Redesigning a nanobody against a bacterial EthD domain-containing protein

Target, the EthD domain-containing protein: MIRVTILYPNEQGAWFDLGYYLDSHIPLALDRLGSAVKGVWVDHGIGAGSQGPRPPFFAMCHFLADSSEAYEKALDPHREELAQDIGNYTNVKPLIQFSEVRLSR

Starting nanobody (VHH): QVQLVESGGGLAKPGGSLRLSCVATGTISSNNIKGWYRQAPGKDRELVAEITSSRSTHYADSVKGRFTISRDDAKNAVYLQMSDLKSEDTAVYYCNIKTYGRYGYDLVDDDYWGQGTRVTVSS

The predicted pose of the binder on its target:
């Protein structure tokens, strides 16, 4: 299984509306992606541990999917709609990483 | 082919007011963030204010309560009403429009910038 991570960098001048993200954007994304998403985690940055109080990212979203191909196929018809909603909750350009899950407890 | 044309900069006294205007030409997606950034001599460019298509607003702490951003989508325009001007507001002000294109979950989206308009607040 793979994990798709969407990361929102904590850049100078950046803002992030967590309320809209949780109440509007994530529900929209889950509705459009449907059964391709086997799990979802949304994390709000709270710090960098011993590196300091400023988190490198405001927020992260993790989707679990069977494969990157399955995820991308489900996403393709909805890319424009989901992308255009980003401007409603942040001025940040998100980073995206696909990862293989190698350990889960 | 998107061009941003700024106006309204100039000289002001401390405590005075200015209104910046920016009009966009060309085709942009209707869902965008419009805003103003500024750069003082020897400093990095910083966010002043942004407004979303749903009219949600975001301000730098240094300008909250003094500056008001607004937009007019019929005119493809964004405005910055600056009140209670201070010498530290002296900068070149840039209009900015952010769009999130077809691949908005990717790093590459369009940012559009104006040429800048100078605001000078004389002490």

The site combined a helical stretch of the target, including Arg79, Gln84, Ile86 and Gly87, with loops around Trp15 and Asn91. The nanobody met it with all three complementarity-determining regions (CDRs) and framework Leu47. Residues are numbered sequentially along each chain, without an antibody numbering scheme. All structures and binding outcomes here are computed predictions, with no affinity measurements behind them.

Every change was made in the nanobody, and each round was compared with the template, the best design up to that point. The starting nanobody was the first template.

Round 1. With the template as the baseline, Glu50→His + Tyr103→His lowered predicted affinity. Glu50 in CDR2 had hydrogen-bonded to the target's Trp15 and Asn91, while Tyr103 in CDR3 had rested against its Arg79. The variant could not be placed reliably. Histidine may have been a poor substitute for a carboxylate that can accept several hydrogen bonds, though either change could have been responsible. Both were dropped.

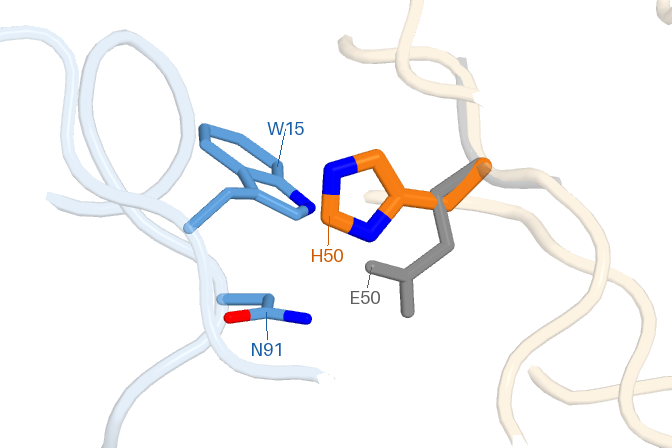
Glu50→His near target Trp15 and Asn91, with the variant overlaid on the earlier pose, the old side chain gray, the new one orange and target residues blue. In every panel, a dashed line is a polar contact in that particular model; the text counts only contacts that most of the models share.

Round 2. Against the target, Glu50→Phe + Arg102→Ala + Asp111→Gln made for a much worse predicted binder, with no dependable pose. In CDR3, Arg102 had only grazed the target's Arg79 and Ala83, and Asp111 had no stable contact. Suspicion therefore fell on position 50, where phenylalanine could not reproduce the hydrogen bonds to the target's Trp15 and Asn91. The template was kept.

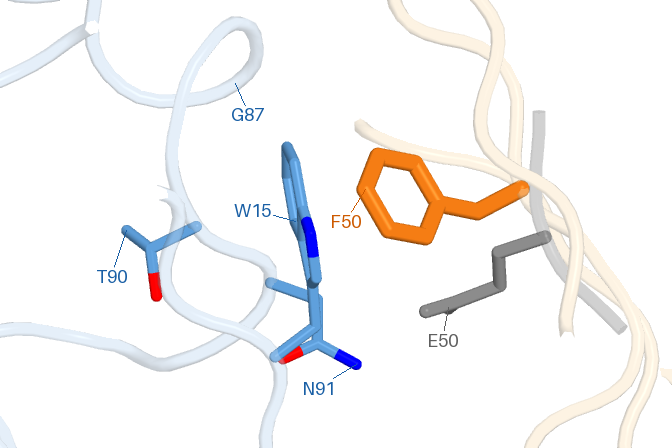
Glu50→Phe beside target Trp15, Gly87, Thr90 and Asn91.

Round 3. For His58→Asn + Leu107→Lys, predicted binding moved sharply downward, and the template stood. His58 in CDR2 had packed against the target's Trp15, and Leu107 in CDR3 had brushed its Lys93 and Pro94. Losing the histidine ring or bringing a positive charge near Lys93 could each have hurt, but the pose was too uncertain to decide.

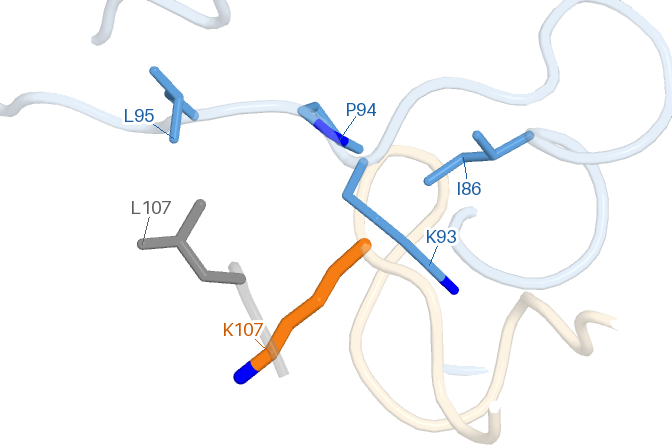
Leu107→Lys near target Ile86, Lys93, Pro94 and Leu95, with the variant overlaid on the earlier pose.

Round 4. Computationally, the nanobody carrying Ser29→Met + Ile33→Leu + Lys98→Glu bound far less favorably than the template and was discarded. In CDR1, Ser29 had been peripheral, whereas Ile33 had fitted against the target's Trp15, Gly87 and Asn91. Lys98 in CDR3 had also leaned on Asn91. No reliable pose emerged, perhaps because altered branching and a reversed charge disturbed two supports of the same target residue.

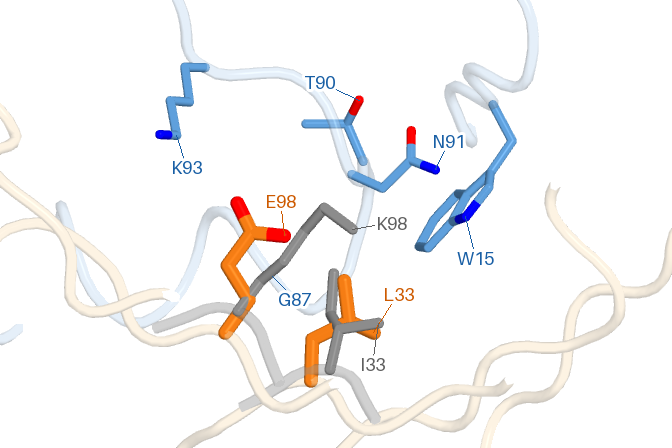
Ile33→Leu + Lys98→Glu among target Trp15, Gly87, Asn91 and Lys93.

Round 5. The modelled interaction between the target and the Ile33→Trp + Gly104→Ser + Tyr105→Phe variant suffered greatly. Gly104 and Tyr105 in CDR3 had only skimmed the target's Pro94 and Ile96, respectively. A bulky indole at position 33 may have crowded the target's Trp15 and Gly87, although no trustworthy pose was available to show it. Nothing was carried forward.

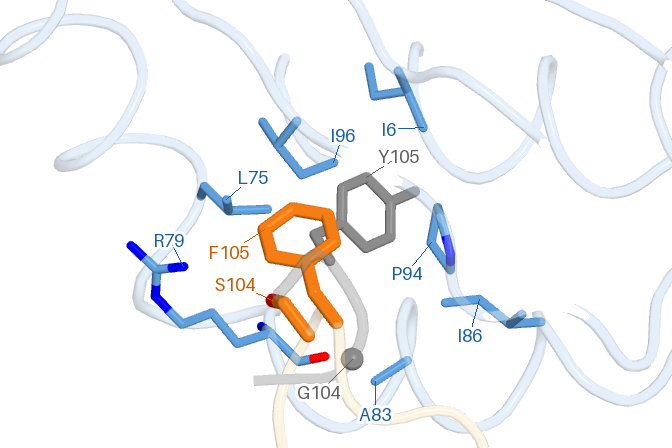
Gly104→Ser + Tyr105→Phe near target Arg79, Ile86, Pro94 and Ile96.

Round 6. Relative to the template, Asn31→Asp + Ile33→Gln + Tyr103→Trp reduced predicted affinity. Asp31 in CDR1 still lay against the target's Gln84. Gln33 preserved isoleucine's packing and added hydrogen bonds to the target backbone at Gly87 and Thr90, but Trp103 lost the contact with Arg79. That loss, or the cost of stripping water from a polar glutamine, may have outweighed the new bonds. The variant was set aside.

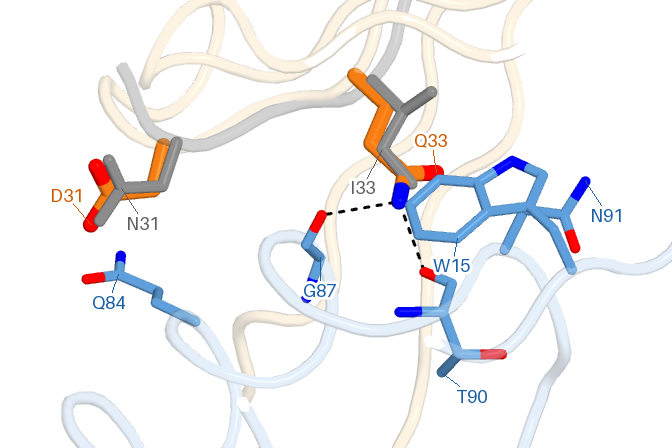
Asn31→Asp + Ile33→Gln with target Trp15, Gln84, Gly87, Thr90 and Asn91.

Round 7. Tyr100→Leu + Gly104→Leu + Tyr105→Arg made for a far poorer binder in the prediction and was rejected. Tyr100 in CDR3 had covered the target's Ile86 and Gly87 and hydrogen-bonded to its backbone at Thr90, Asn91 and Val92. Leucine offered neither the flat ring nor the hydroxyl. This was a plausible cause, since the other two positions had made only light contact, but the variant's placement was unresolved.

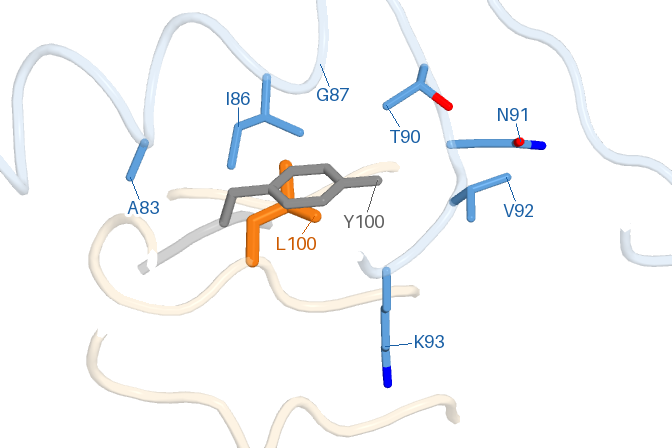
Tyr100→Leu near target Ile86, Gly87, Thr90, Asn91 and Val92.

Round 8. For Tyr100→Phe + Tyr105→Asp + Leu107→Met, predicted binding moved in neither direction, so the template remained. Phe100 gave up the backbone hydrogen bonds but packed on the target's Ile86, Gly87 and Asn91. Asp105 only grazed the target's Arg79, Met107 had no lasting contact, and the unchanged Arg102 settled against Arg79. Taken with round 7, this suggested that the ring at position 100 mattered more than its hydroxyl.

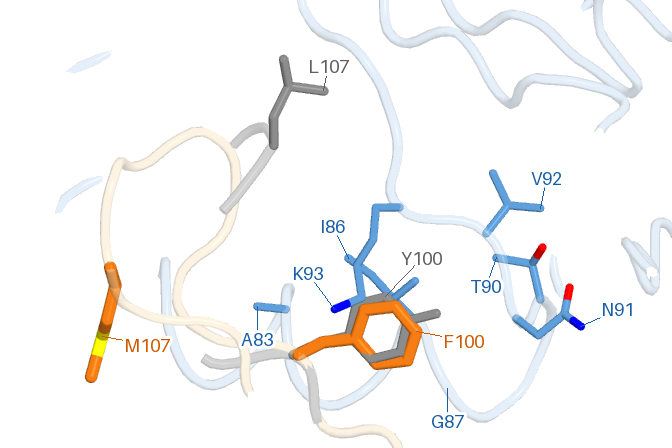
Tyr100→Phe + Leu107→Met with target Ile86, Gly87, Asn91 and Lys93.

Round 9. Computationally, the nanobody carrying Ser29→Gly + Asp111→Asn bound comparably to the template and did not replace it. Gly29 lost serine's faint touch on the target's Gln84, and position 111 lacked a stable contact with either side chain. Both positions appeared to contribute little directly.

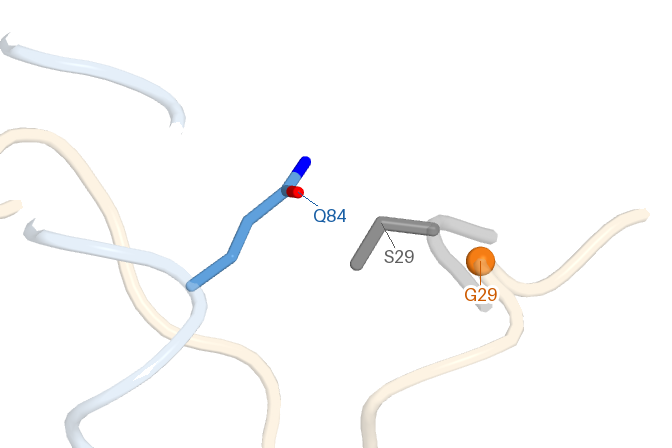
Ser29→Gly beside target Gln84.

Round 10. The predicted interaction of the His58→Tyr + Asp106→Glu + Leu107→Phe variant with the target suffered badly, and no credible pose was found. Asp106 in CDR3 had made no steady contact, and Leu107 only slight ones. As in round 3, the nanobody had lost His58, suggesting that neither a smaller amide nor a larger ring could replace it against the target's Trp15. However, position 107 had changed both times too. The template was retained.

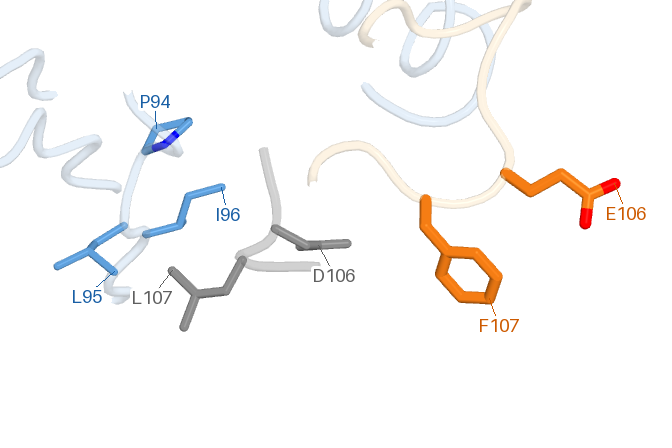
Asp106→Glu + Leu107→Phe near target Pro94, Leu95 and Ile96, with the variant overlaid on the earlier pose.

Round 11. With the template as the baseline, Asn31→Ser + Tyr100→Ser + Asp111→Tyr greatly lowered predicted affinity and was abandoned. The pose was uncertain. Ser31 shortened the side chain facing the target's Gln84, and position 111 had lain off the interface. Ser100 retained a hydroxyl but was too small to cover the target's Ile86 and Gly87, again pointing to a need for the ring.

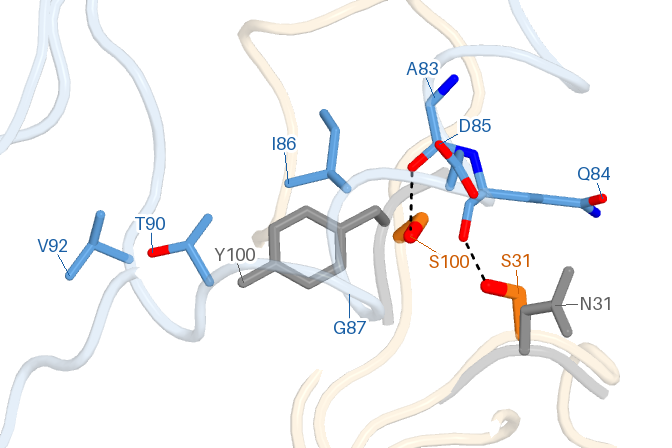
Asn31→Ser + Tyr100→Ser near target Gln84, Ile86, Gly87 and Val92.

Round 12. Against the target, Asn31→Asp + Glu50→Tyr made for a much weaker predicted binder that could not be positioned with confidence. Asp31 had been compatible with a defined pose in round 6, making Tyr50 the likelier cause. Histidine, phenylalanine and tyrosine at position 50 had now all accompanied losses, suggesting that the target's Trp15 and Asn91 preferred a flexible carboxylate to a ring. The template stayed.

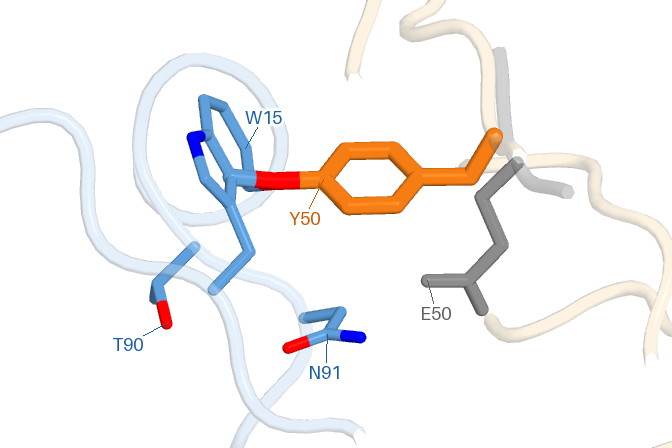
Glu50→Tyr beside target Trp15, Thr90 and Asn91.

Round 13. For Gly104→Val + Leu107→Tyr, predicted binding stayed about level, and neither change was adopted. Val104 lightly touched the target's Pro94 and Ile96, while Tyr107 lost leucine's weak contacts. This part of CDR3 apparently had room for larger side chains without profiting from them. Tolerance of a ring at 107 also strengthened the case against Tyr58 in round 10.

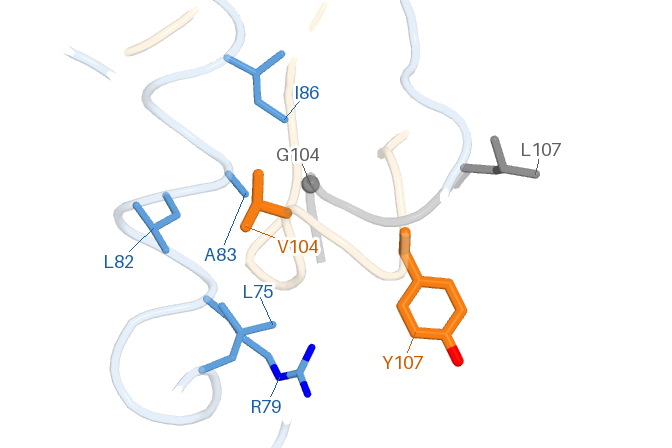
Gly104→Val + Leu107→Tyr near target Leu75, Arg79, Leu82, Ala83 and Ile86, with the old nanobody overlaid on the new pose.

Round 14. Computationally, the nanobody carrying Arg102→Tyr + Asp110→Leu bound far more favorably than the template and took its place. Where Arg102 had only grazed the target's Arg79 and Ala83, Tyr102 packed against both and made a backbone hydrogen bond with Glu80. A neutral ring can lie along an arginine without repelling it, which may explain the gain. Elsewhere, Tyr100 added packing on the target's Val92, and Leu107 gained a backbone hydrogen bond with Lys93. Position 110 in CDR3 had no stable contact before or after, though an indirect contribution could not be excluded.

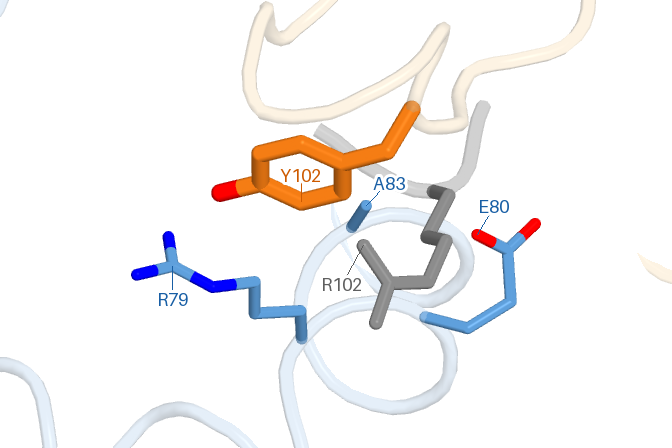
Arg102→Tyr with target Arg79, Glu80 and Ala83.

Round 15. The modelled interaction between the target and the Tyr100→Phe + Tyr105→Arg + Asp109→Leu variant benefited, and this became the template. Tyr105 had by now been resting on the target's Arg79. Arg105 kept that contact, packed on Glu72 and formed salt bridges with Glu69 and Asp76, which probably outweighed the nearby like charge of Arg79. Its presence in round 7 showed that it did not guarantee a gain.

Phe100 lost tyrosine's hydrogen bonds but extended its packing to the target's Ala83 and Lys93 and made a backbone hydrogen bond with Gln84. Leu109 in CDR3 lay against the target's Lys93, as aspartate had. The nanobody also lost Lys98's packing on Asn91, Leu107's on Ala83 and Tyr102's bond to Glu80. The credit could not be divided among the changes.

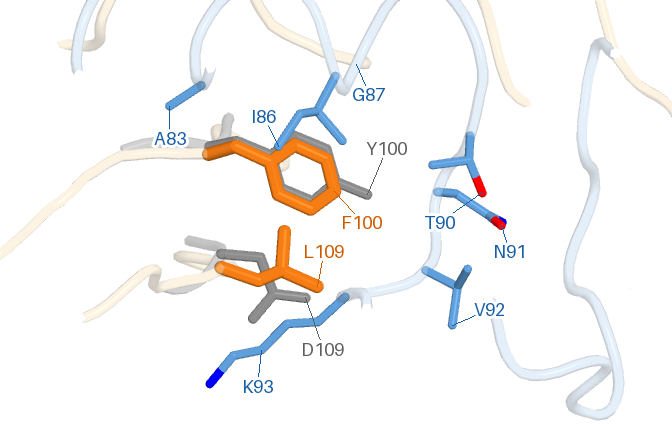
Tyr100→Phe + Asp109→Leu with target Ala83, Ile86, Gly87, Asn91, Val92 and Lys93.

Round 16. Compared with the template, Asn31→Leu + Lys98→Tyr + Arg105→Asn sharply lowered predicted affinity and was discarded. Short, neutral Asn105 lost the salt bridges and all steady contact. Leu31 gave up asparagine's packing and hydrogen bond with the target's Gln84, while Tyr98, like lysine, merely brushed Asn91. Phe100 also lost its contacts with Ala83 and Gln84. New contacts from Ser53 to the target's Asn88 and from Leu107 to Lys93 apparently could not compensate.

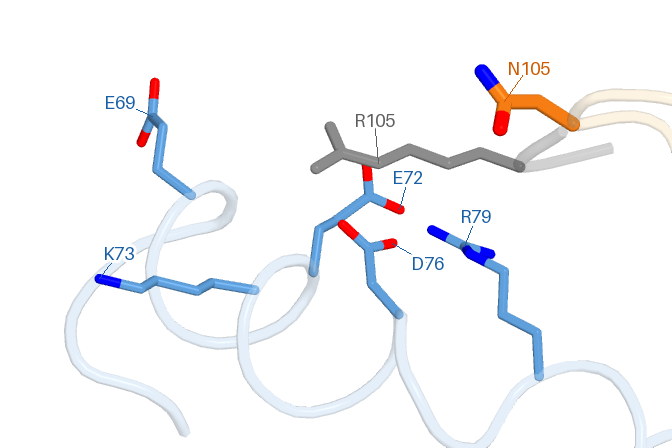
Arg105→Asn near target Glu69, Glu72, Lys73, Asp76 and Arg79.

Round 17. Against the target, Asn31→Lys + Ser54→Ile + Leu110→Thr made for a better predicted binder, which became the template. Ser54 in CDR2 had scarcely reached the target's Asn88. The larger, nonpolar Ile54 packed on both Asn88 and Tyr20, and the nanobody's Thr52 also gained contact with Asn88. Lys31 still lay against the target's Gln84, without asparagine's hydrogen bond, and Thr110 remained off the interface. The added CDR2 packing was the likeliest source of the gain, which came despite Phe100 losing its contacts with Gln84 and Lys93.

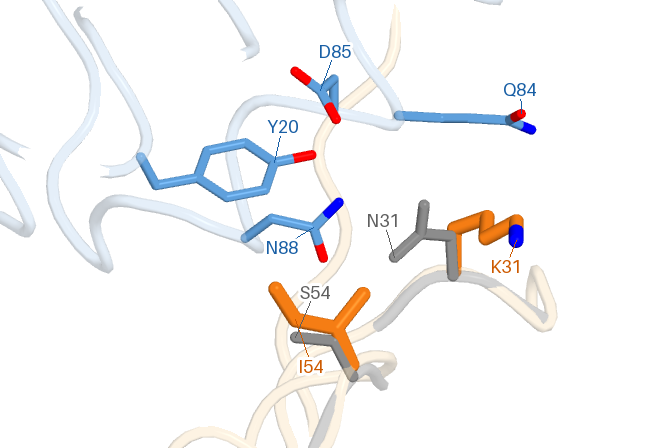
Asn31→Lys + Ser54→Ile with target Tyr20, Gln84, Asp85 and Asn88.

Round 18. For Ser29→Lys + Lys98→Gly + Phe100→Asp, predicted binding moved steeply downward, and the template was kept. No reliable pose remained. Ser29 and Lys98 had made only marginal contacts, whereas Phe100 had spanned the target's Ala83, Ile86, Gly87, Asn91 and Val92. A small, charged aspartate probably could not cover this largely nonpolar patch, in keeping with the results for leucine and serine.

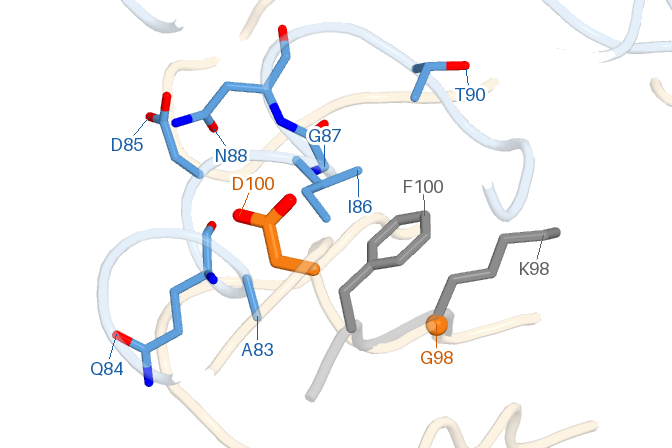
Lys98→Gly + Phe100→Asp near target Ala83, Ile86, Gly87 and Thr90, with the variant overlaid on the earlier pose.

Round 19. Computationally, the nanobody carrying Ile54→Ser + Tyr102→Arg + Arg105→Tyr bound less favorably than the template and was not adopted. Each change restored a starting residue. Ser54 lost the target's Tyr20 and only brushed Asn88, and Tyr105 kept Arg79 but lost the salt bridges. Arg102 packed on the target's Arg79 and Ala83 and regained the backbone bond with Glu80, but put a like charge beside Arg79. Although Leu107 gained packing on the target's Ala83 and Lys93, the result supported the three replaced residues as a group.

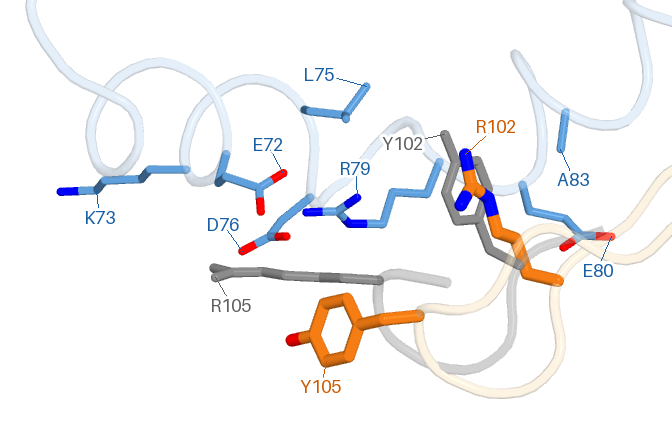
Tyr102→Arg + Arg105→Tyr near target Glu72, Asp76, Arg79, Glu80 and Ala83.

The best design overall came from round 17. It carried Asn31→Lys + Ser54→Ile + Tyr100→Phe + Arg102→Tyr + Tyr105→Arg + Asp109→Leu + Asp110→Thr. Its interface was modelled with confidence, and it was predicted to bind far better than the starting nanobody.

Final nanobody: QVQLVESGGGLAKPGGSLRLSCVATGTISSKNIKGWYRQAPGKDRELVAEITSIRSTHYADSVKGRFTISRDDAKNAVYLQMSDLKSEDTAVYYCNIKTFGYYGRDLVLTDYWGQGTRVTVSS

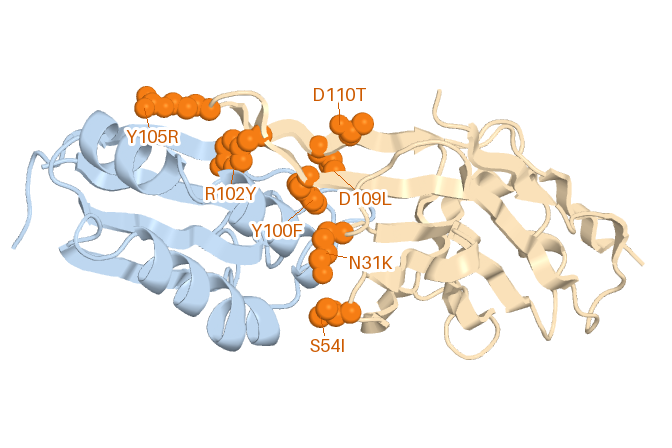
The whole final complex, with the target pale blue, the nanobody pale orange and side chains that differ from the start as orange spheres.

For this target, the predictions favored a nanobody with an aromatic ring at position 100, covering the target's Ile86, Gly87 and their neighbors, with the hydroxyl optional. Around the target's Trp15 and Asn91, they favored keeping Glu50 for hydrogen bonding and Ile33 and His58 for packing. Beyond this core, they favored a neutral ring at 102 against the target's Arg79 and Ala83, a long positive side chain at 105 reaching Glu69 and Asp76, and a branched nonpolar one at 54 against Tyr20 and Asn88. The nanobody's Lys31, Leu107 and Leu109 supplied further contacts, while positions 29, 110 and 111 offered little directly.

The predictions argued against rings at 50, nonaromatic residues at 100, the tested replacements of Ile33 and His58, a positive charge at 102 and loss of the arginine at 105. Because every round combined changes, these preferences remained inferences about the individual positions.